# Fitting an antibody to the charged helices of CopZ

A surface crowded with charged side chains is an awkward place to bind. Water already satisfies those groups, and a binder that displaces it must supply well-placed polar partners while also finding nonpolar surface to rest on. That was the problem posed by the copper chaperone CopZ from *Amedibacterium intestinale*, at a site formed by two helices and neighbouring loops.

Target sequence: MKTIVYNVKGMMCGGCESRVTKAVLALSGANECHADHKEEKVEVIYDESLLDARKIQETIEDCGYDVM

Starting antibody Fv: VH: EVQLQQSGPELVRPGASMKISCKASGYTLTVLPLNWVKQSHGKNLEWIGLIYLIDGYTSYNQKFKGKATLTVDKSSSTAYMELLSLTSEDSAVYYCARLPRSRVGTSSKDYWGQGTTLTVSS VL: QAVVTQESALTTSPGETVTLTCRSSTGAITTSDRVNWVQEKPDHLFTGLIGGISNRFPGVPARFSGSLIGDKAALTITGAQTEDEAIYFCALRKQLRNVFGGGTKLTVL

Computed backbone of the complex, before any changes:
């Protein structure tokens, strides 16, 4: 298990947090996801044998938000 | 296994409205935004807008505000686009699509519905 | 609103290298932009080729490459084949918006 924190712009409210969280948790190997639009952060705990950080970033961006 | 299935072709009269459906299957598509695209004269593509199936949140191209309305039935994973006050300028093929937007992505590709041909009689 | 401009048509021959370009009315396209390339073949068959300016999608032939040339995005087909005859669209993707170019009809003779 690894923990990664993304700096994410474009989340404006709790609805954005929910969309990102659900999108990330749909990935096989994603264990936990905590999105905070006020801190502009997405924290993910994942199994690095199943999922890599590039795929997580891709998912956040495809959801409509900007990973810095 | 990711599929977007659209409703069939339509022939309608000017002034009518009509609704196109797009049923999404595949786990990832229900949580990511679904886009709508117009193709005119077999060539020009215009982005109409997007909708998130999970909560119904929408974003529109300003050009299509007042023309198109995007909705979702979450229980059936089906998105709808309603087109209002049809004219011959609305005759086109309409697509729902998942359009990748990541700068780093090579694992997620475009998924397009088969298209719905709309003919508005002149 | 941004207008994305492409060549309306190009003609090439099998084995030749051809470059299609994509320009934004709002300024230079840079590495911070999201530019995708999509191929349309008959019967409304759309295939994504390139994402994020230069990232080739899985299964796309290596003869397709994406790049920046000056202030434009470019799709290069190195060693064009007859099956590459199609319409090619670029799409500039910013925030939630998608802006398509007018499409380039590529003829391979």

Nothing here was measured: all structures and binding effects were computational predictions. Antibody residues are marked HC (heavy chain) or LC (light chain) and numbered sequentially along each chain, while unmarked residues belong to CopZ. Each mutant was built on the best design so far, called the template, and compared with it.

## CDR-H3 and the surrounding loops

The first substitution was HC serine 107 to phenylalanine. This CDR-H3 serine hydrogen-bonded to Lys55 and Glu58, and its backbone also bonded to Glu58. Once it was replaced, the antibody was predicted to grip CopZ more loosely than the template did. The ring lay against Asp52, Arg54, Lys55 and Glu58, but only the backbone hydrogen bond survived. Nonpolar bulk was probably a poor trade for a hydroxyl among so many charges.

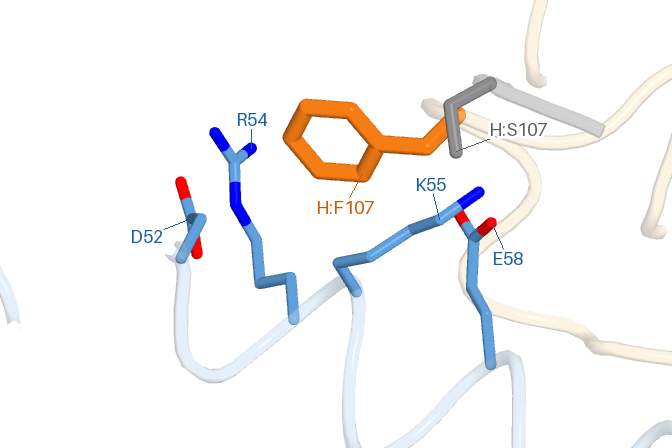
HC serine 107 to phenylalanine beside Asp52, Arg54, Lys55 and Glu58, with the old side chain gray, the new one orange and target residues blue. Only one of the repeated predictions is pictured each time, with dashes for its possible hydrogen bonds; the description keeps to bonds found in a majority of the models.

LC isoleucine 53 to threonine changed a CDR-L2 residue with no persistent target contact. Introduced into the binder, it gave a lower predicted affinity. Threonine made no lasting contact either. Several HC contacts shifted, including the loss of HC Val104 against Arg54, but no direct interaction explained the result.

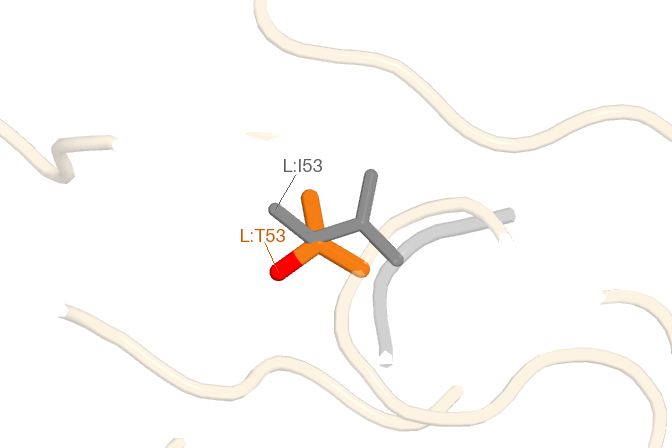
LC isoleucine 53 to threonine, with no target residue near enough to draw.

HC arginine 101 to glutamine altered a residue that leaned on Asp62 and hydrogen-bonded to it through the backbone. Compared with the template, this mutant's computed binding was judged about equivalent. Glutamine kept the same interactions, suggesting that the positive charge contributed little in this pose.

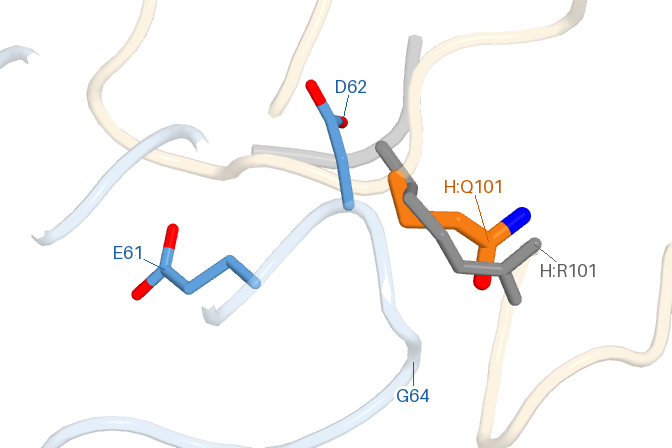
HC arginine 101 to glutamine, with Glu61, Asp62 and Gly64.

HC serine 107 to glycine removed the side chain that bonded to Lys55 and Glu58. Following this substitution, the model bound more weakly. Glycine held no stable contact, even through its backbone, although HC Ser108 gained a hydrogen bond to Glu58. The missing hydroxyl and a more flexible loop could both have contributed.

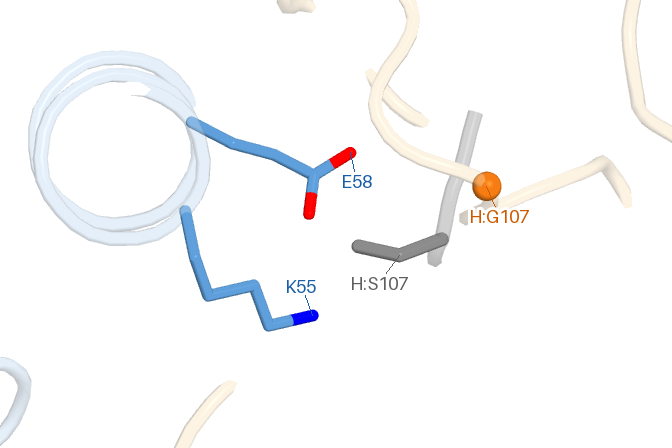
HC serine 107 to glycine, with Lys55 and Glu58.

HC valine 31 to tyrosine enlarged a CDR-H1 residue that rested on Lys22 and Ala23. With tyrosine there, predicted binding held roughly steady. The ring additionally reached Arg19 and Cys63, but HC Leu32 lost Cys63 and HC Ile54 lost Lys22. The gains and losses may have cancelled.

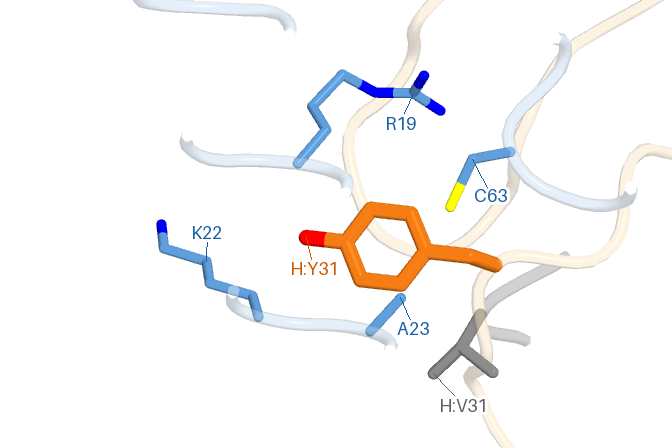
HC valine 31 to tyrosine near Arg19, Lys22, Ala23 and Cys63, with the old binder superimposed on the new pose.

HC serine 107 to glutamine offered a longer polar partner in place of the hydroxyl facing Lys55 and Glu58. For this mutant, modelled binding deteriorated. Glutamine hydrogen-bonded to Asp52 and kept the backbone bond to Glu58, but did not reproduce serine's side-chain bonds. All three replacements had lost those bonds, so the position seemed to need a short polar group with serine's reach.

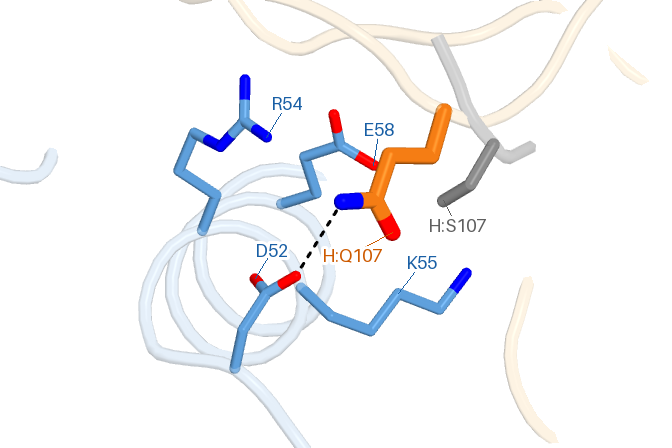
HC serine 107 to glutamine, with Asp52, Arg54, Lys55 and Glu58.

## Around Cys63 and Arg19

HC proline 33 to arginine changed a CDR-H1 residue nestled against Cys63. Once arginine was in place, the predicted grip was far looser than the template's. No reliable pose emerged, so the new contacts were unknown. A long, charged side chain may not have fitted where the compact ring had sat, and proline's restraint on the backbone was also gone.

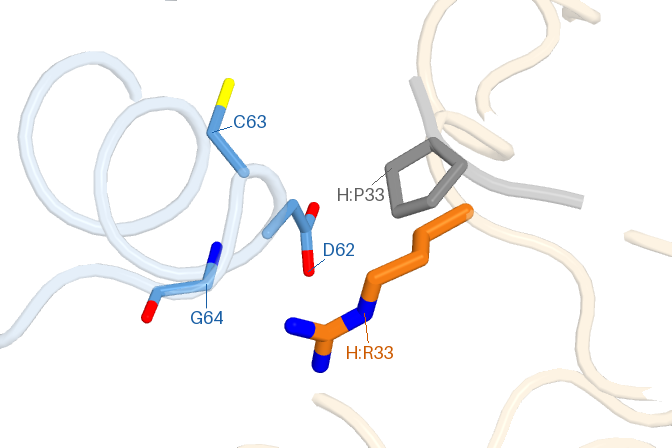
HC proline 33 to arginine, with Asp62, Cys63 and Gly64.

HC tyrosine 52 to phenylalanine removed a hydroxyl from CDR-H2. The tyrosine lay against Arg19 and Cys63 and hydrogen-bonded to the Cys63 backbone. This substitution improved the predicted affinity, and the mutant became the template. Phenylalanine kept the packing without the hydrogen bond. A hydroxyl must shed water to enter an interface, and perhaps this one had not repaid that cost, although the contacts alone did not explain the gain.

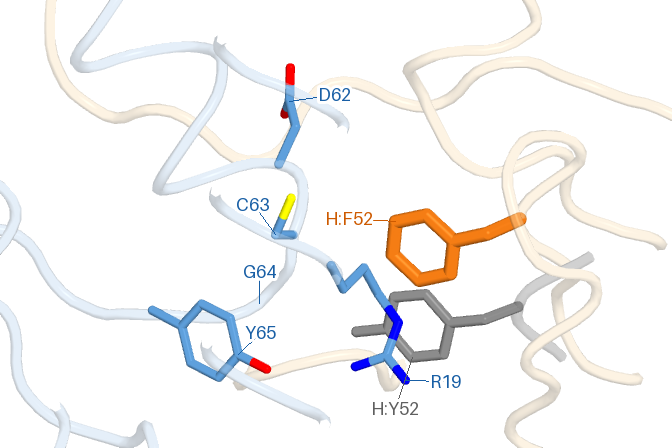
HC tyrosine 52 to phenylalanine, with Arg19, Asp62, Cys63, Gly64 and Tyr65.

HC isoleucine 54 to valine shortened a side chain that touched Lys22. Set against the new template, its computed binding was judged much the same. Valine still reached Lys22, and HC Asp55 gained packing against Arg19. Isoleucine's extra carbon appeared dispensable.

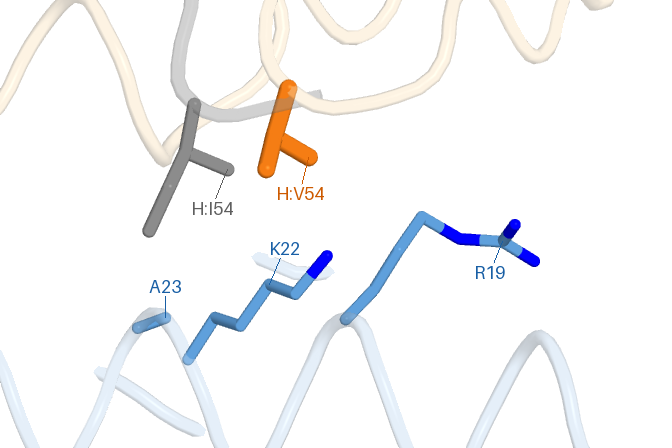
HC isoleucine 54 to valine, with Arg19, Lys22 and Ala23.

## Across CDR-H2, CDR-H3 and the light chain

One mutant combined HC phenylalanine 52 to tyrosine, HC serine 108 to glycine and LC arginine 34 to lysine. In the template, the phenylalanine lay on Arg19 and Cys63, the serine grazed Lys55 and Glu58, and the arginine formed salt bridges with Glu61 and Asp66. Following these substitutions, the antibody was predicted to bind far more weakly.

Tyrosine regained the bond to the Cys63 backbone but no longer packed on that residue. Glycine bonded to Glu58 through its backbone, and lysine bridged only to Asp66. Restoring tyrosine undid an earlier gain and probably contributed, but the other two effects could not be separated.

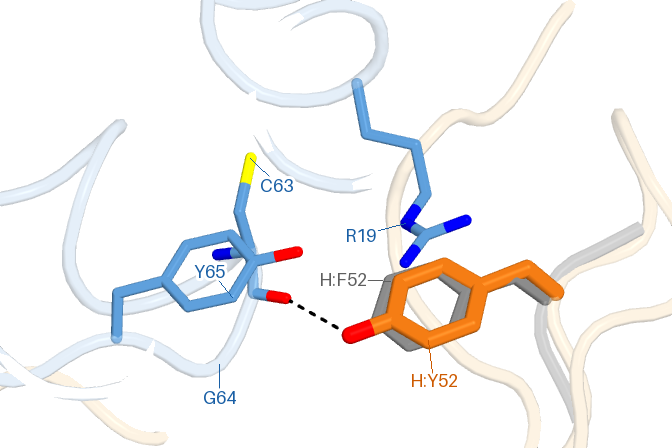
HC phenylalanine 52 to tyrosine near Arg19, Cys63, Gly64 and Tyr65, with the old binder superimposed on the new pose.

Another combined HC isoleucine 54 to tryptophan, HC serine 102 to tyrosine and HC threonine 106 to methionine. The isoleucine touched Lys22, the serine sat against Glu58 and Glu61 and hydrogen-bonded to the latter, and the threonine's backbone bonded to Glu58. With all three substitutions, predicted binding weakened sharply. The complex could not be modelled with confidence. Every side chain had grown, making crowding plausible, but none could be singled out.

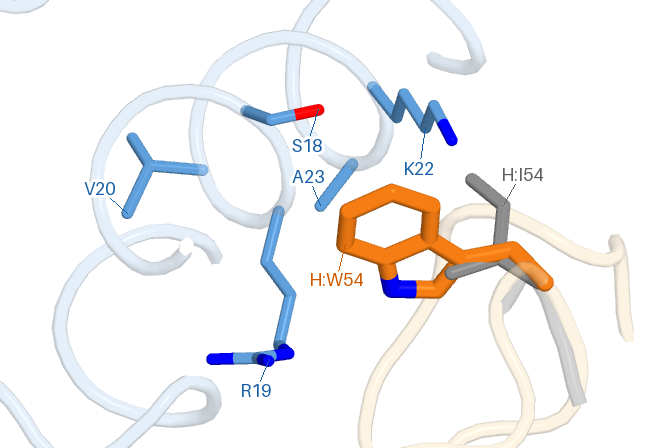
HC isoleucine 54 to tryptophan near Arg19, Lys22 and Ala23, with the mutant superimposed on the earlier pose.

## The CDR-H1 and CDR-H2 side

HC tyrosine 57 to phenylalanine took the hydroxyl off another ring lying against Arg19. For this mutant, computed binding stayed essentially unchanged, and the template was retained. Phenylalanine kept the Arg19 contact, which suggested that the ring did the work. Unlike at HC position 52, removing the hydroxyl brought no evident benefit.

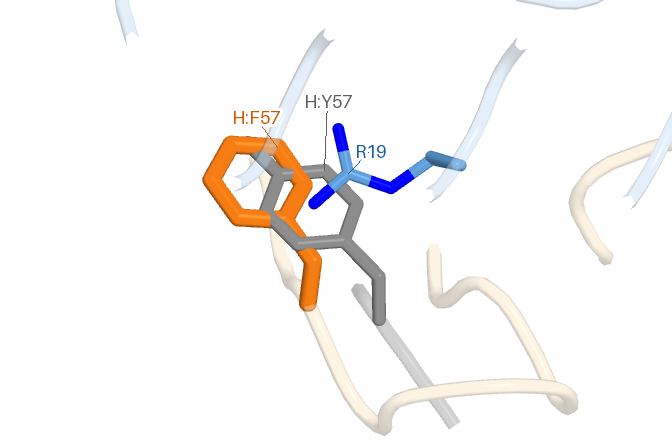
HC tyrosine 57 to phenylalanine, with Arg19.

HC leucine 32 to phenylalanine changed a residue that now touched only Asp62, its original Cys63 contact having lapsed. Once this substitution was made, the antibody was expected to grip more tightly, and the mutant became the template. The ring spread across Thr59, Asp62 and Cys63, while HC Tyr27 gained contact with Ala26 and HC Arg98 packed against Asp62. The broader side chain probably covered this end of the helix more completely.

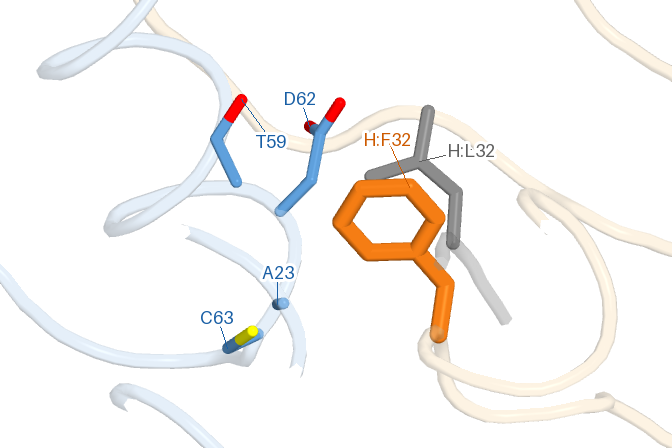
HC leucine 32 to phenylalanine, with Ala23, Thr59, Asp62 and Cys63.

## Along the acidic helix

HC phenylalanine 32 to tryptophan came together with HC proline 100 to asparagine and HC serine 102 to tyrosine. The phenylalanine covered Thr59, Asp62 and Cys63, the proline brushed Asp62, and the serine lay on Glu58 and Glu61, bonding to Glu61 and, through its backbone, Asp62. Introduced together, the substitutions severely compromised the predicted affinity. No trustworthy pose was obtained. Tyrosine at HC position 102 had now appeared in two such mutants, which made it a suspect, though it was never tested alone.

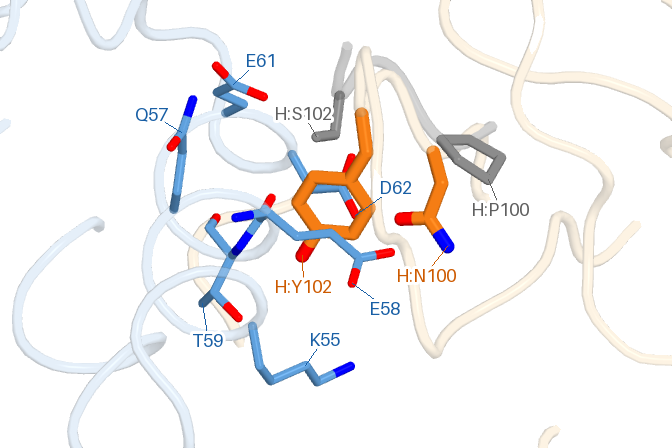
HC serine 102 to tyrosine and HC proline 100 to asparagine near Glu58, Glu61 and Asp62, with the mutant superimposed on the earlier pose.

HC threonine 106 to lysine, HC serine 107 to lysine and HC serine 108 to glutamate rewrote a stretch whose backbone bonded to Glu58 at each position. HC Ser107 also made its side-chain bonds to Lys55 and Glu58. Against the template, this mutant's computed binding was judged far worse, and its placement on CopZ was uncertain. Lysine might seem a natural partner for Glu58, but Arg54 and Lys55 were nearby, and the new glutamate could have repelled Glu58. Size or charge may have disrupted the close approach.

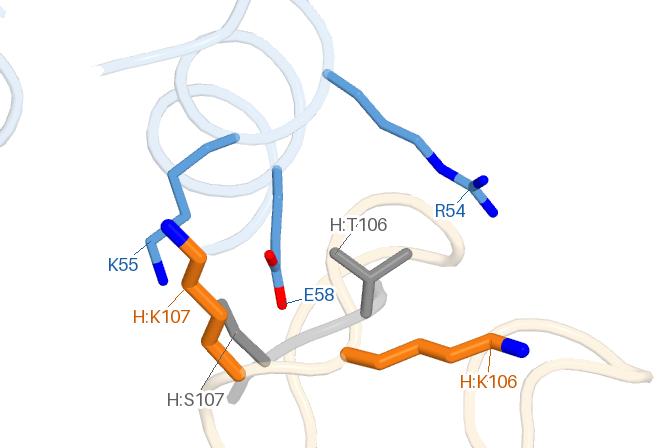
HC serine 107 to lysine and HC threonine 106 to lysine near Arg54, Lys55 and Glu58, with the mutant superimposed on the earlier pose.

HC arginine 101 to asparagine shortened a residue that lay along Glu61 and Asp62 and made a backbone bond to Asp62. Following the substitution, the model bound about as strongly as before. Asparagine kept that bond and the Glu61 packing, and added a hydrogen bond to the Glu61 backbone. As with glutamine, the preserved backbone interaction probably accounted for the tolerance.

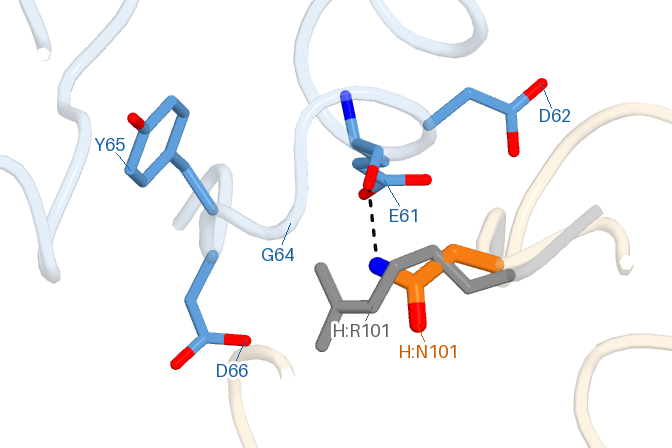
HC arginine 101 to asparagine, with Glu61, Asp62, Gly64, Tyr65 and Asp66.

## Where CDR-L3 meets the loop after Cys63

LC leucine 96 to glycine removed a side chain that only skimmed Cys63 and Gly64. With glycine there, predicted binding weakened. A faint Gly64 contact remained, but HC Arg98 and HC Arg101 stopped packing on Asp62, even as HC Arg103 and LC Arg34 gained salt bridges to Glu61. Leucine may have supported the neighbouring loops more than its slight target contact implied.

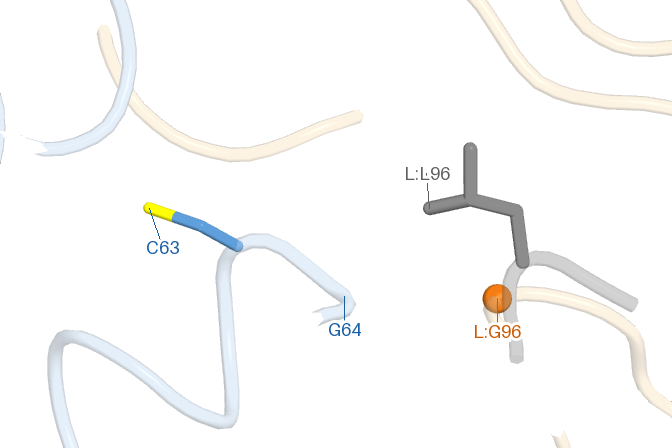
LC leucine 96 to glycine, with Cys63 and Gly64.

LC leucine 96 to phenylalanine was combined with HC threonine 30 to isoleucine and HC proline 100 to serine. The leucine skimmed Cys63 and Gly64, the threonine had no persistent contact, and the proline brushed Asp62. For this mutant, predicted binding improved, making it the new template.

LC Phe96 packed against Tyr65 and HC Ser100 hydrogen-bonded to Asp62, while HC Ile30 made no lasting contact. HC Arg101 now reached the Tyr65 backbone and formed a salt bridge with Asp66, and LC Arg34 regained its bridge to Glu61. Better packing and a reorganized polar network were plausible explanations, but no single substitution could take the credit.

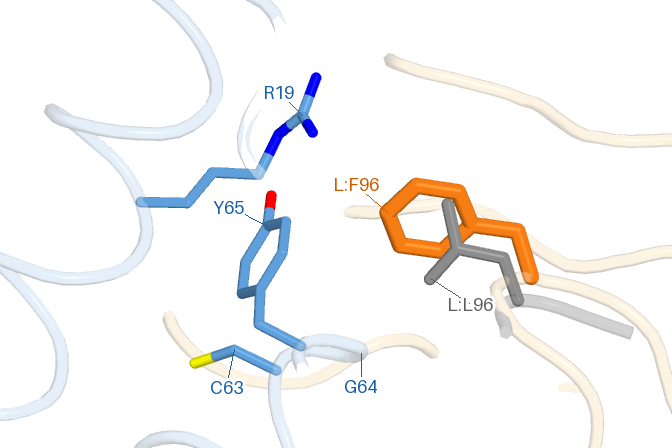
LC leucine 96 to phenylalanine, with Arg19, Cys63, Gly64 and Tyr65.

## What CopZ asked of a binder

That mutant was the best design overall, carrying HC Ile30, HC Phe32, HC Phe52, HC Ser100 and LC Phe96. It was predicted to bind far better than the starting antibody, although its modelled interface was only moderately confident.

Final antibody Fv: VH: EVQLQQSGPELVRPGASMKISCKASGYTLIVFPLNWVKQSHGKNLEWIGLIFLIDGYTSYNQKFKGKATLTVDKSSSTAYMELLSLTSEDSAVYYCARLSRSRVGTSSKDYWGQGTTLTVSS VL: QAVVTQESALTTSPGETVTLTCRSSTGAITTSDRVNWVQEKPDHLFTGLIGGISNRFPGVPARFSGSLIGDKAALTITGAQTEDEAIYFCALRKQFRNVFGGGTKLTVL

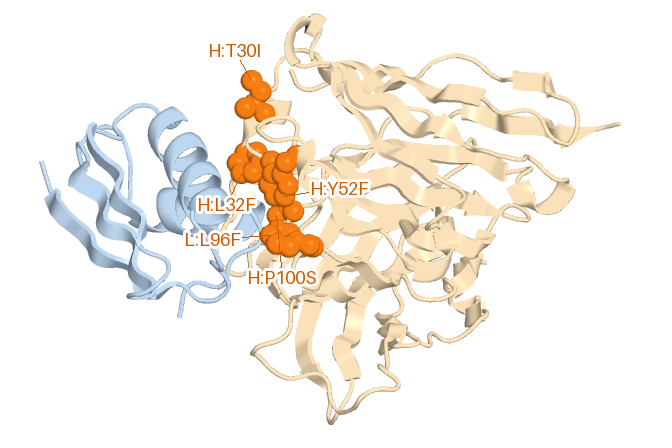
The final complex, with CopZ pale blue, the antibody pale orange and side chains that differ from the start as orange spheres.

Along the helix bearing Lys55, Glu58, Glu61 and Asp62, the predictions favored small polar side chains and a close-fitting CDR-H3 backbone. HC Ser107 was the clearest case, with HC Ser100, Ser102 and Ser108 also supplying hydrogen bonds in the final model. Around them, salt bridges joined HC Arg98 to Asp62, LC Arg34 to Glu61 and Asp66, and HC Asp55 to Arg19. HC Arg101 had tolerated neutral amides, but only before its bridge to Asp66 appeared.

For packing, the predictions favored phenylalanine at HC position 32, over Thr59, Asp62 and Cys63, and at HC position 52, against Arg19. LC Phe96 against Tyr65 was supported only as part of a combination. HC positions 31, 54 and 57 accepted the alternatives tried singly, without gain.

The predictions argued against replacing HC Ser107, putting arginine in place of HC Pro33, stripping the side chain from LC position 96, or putting threonine at LC position 53. They also disfavored combinations that put bulky or long charged residues at CDR-H3's small polar positions.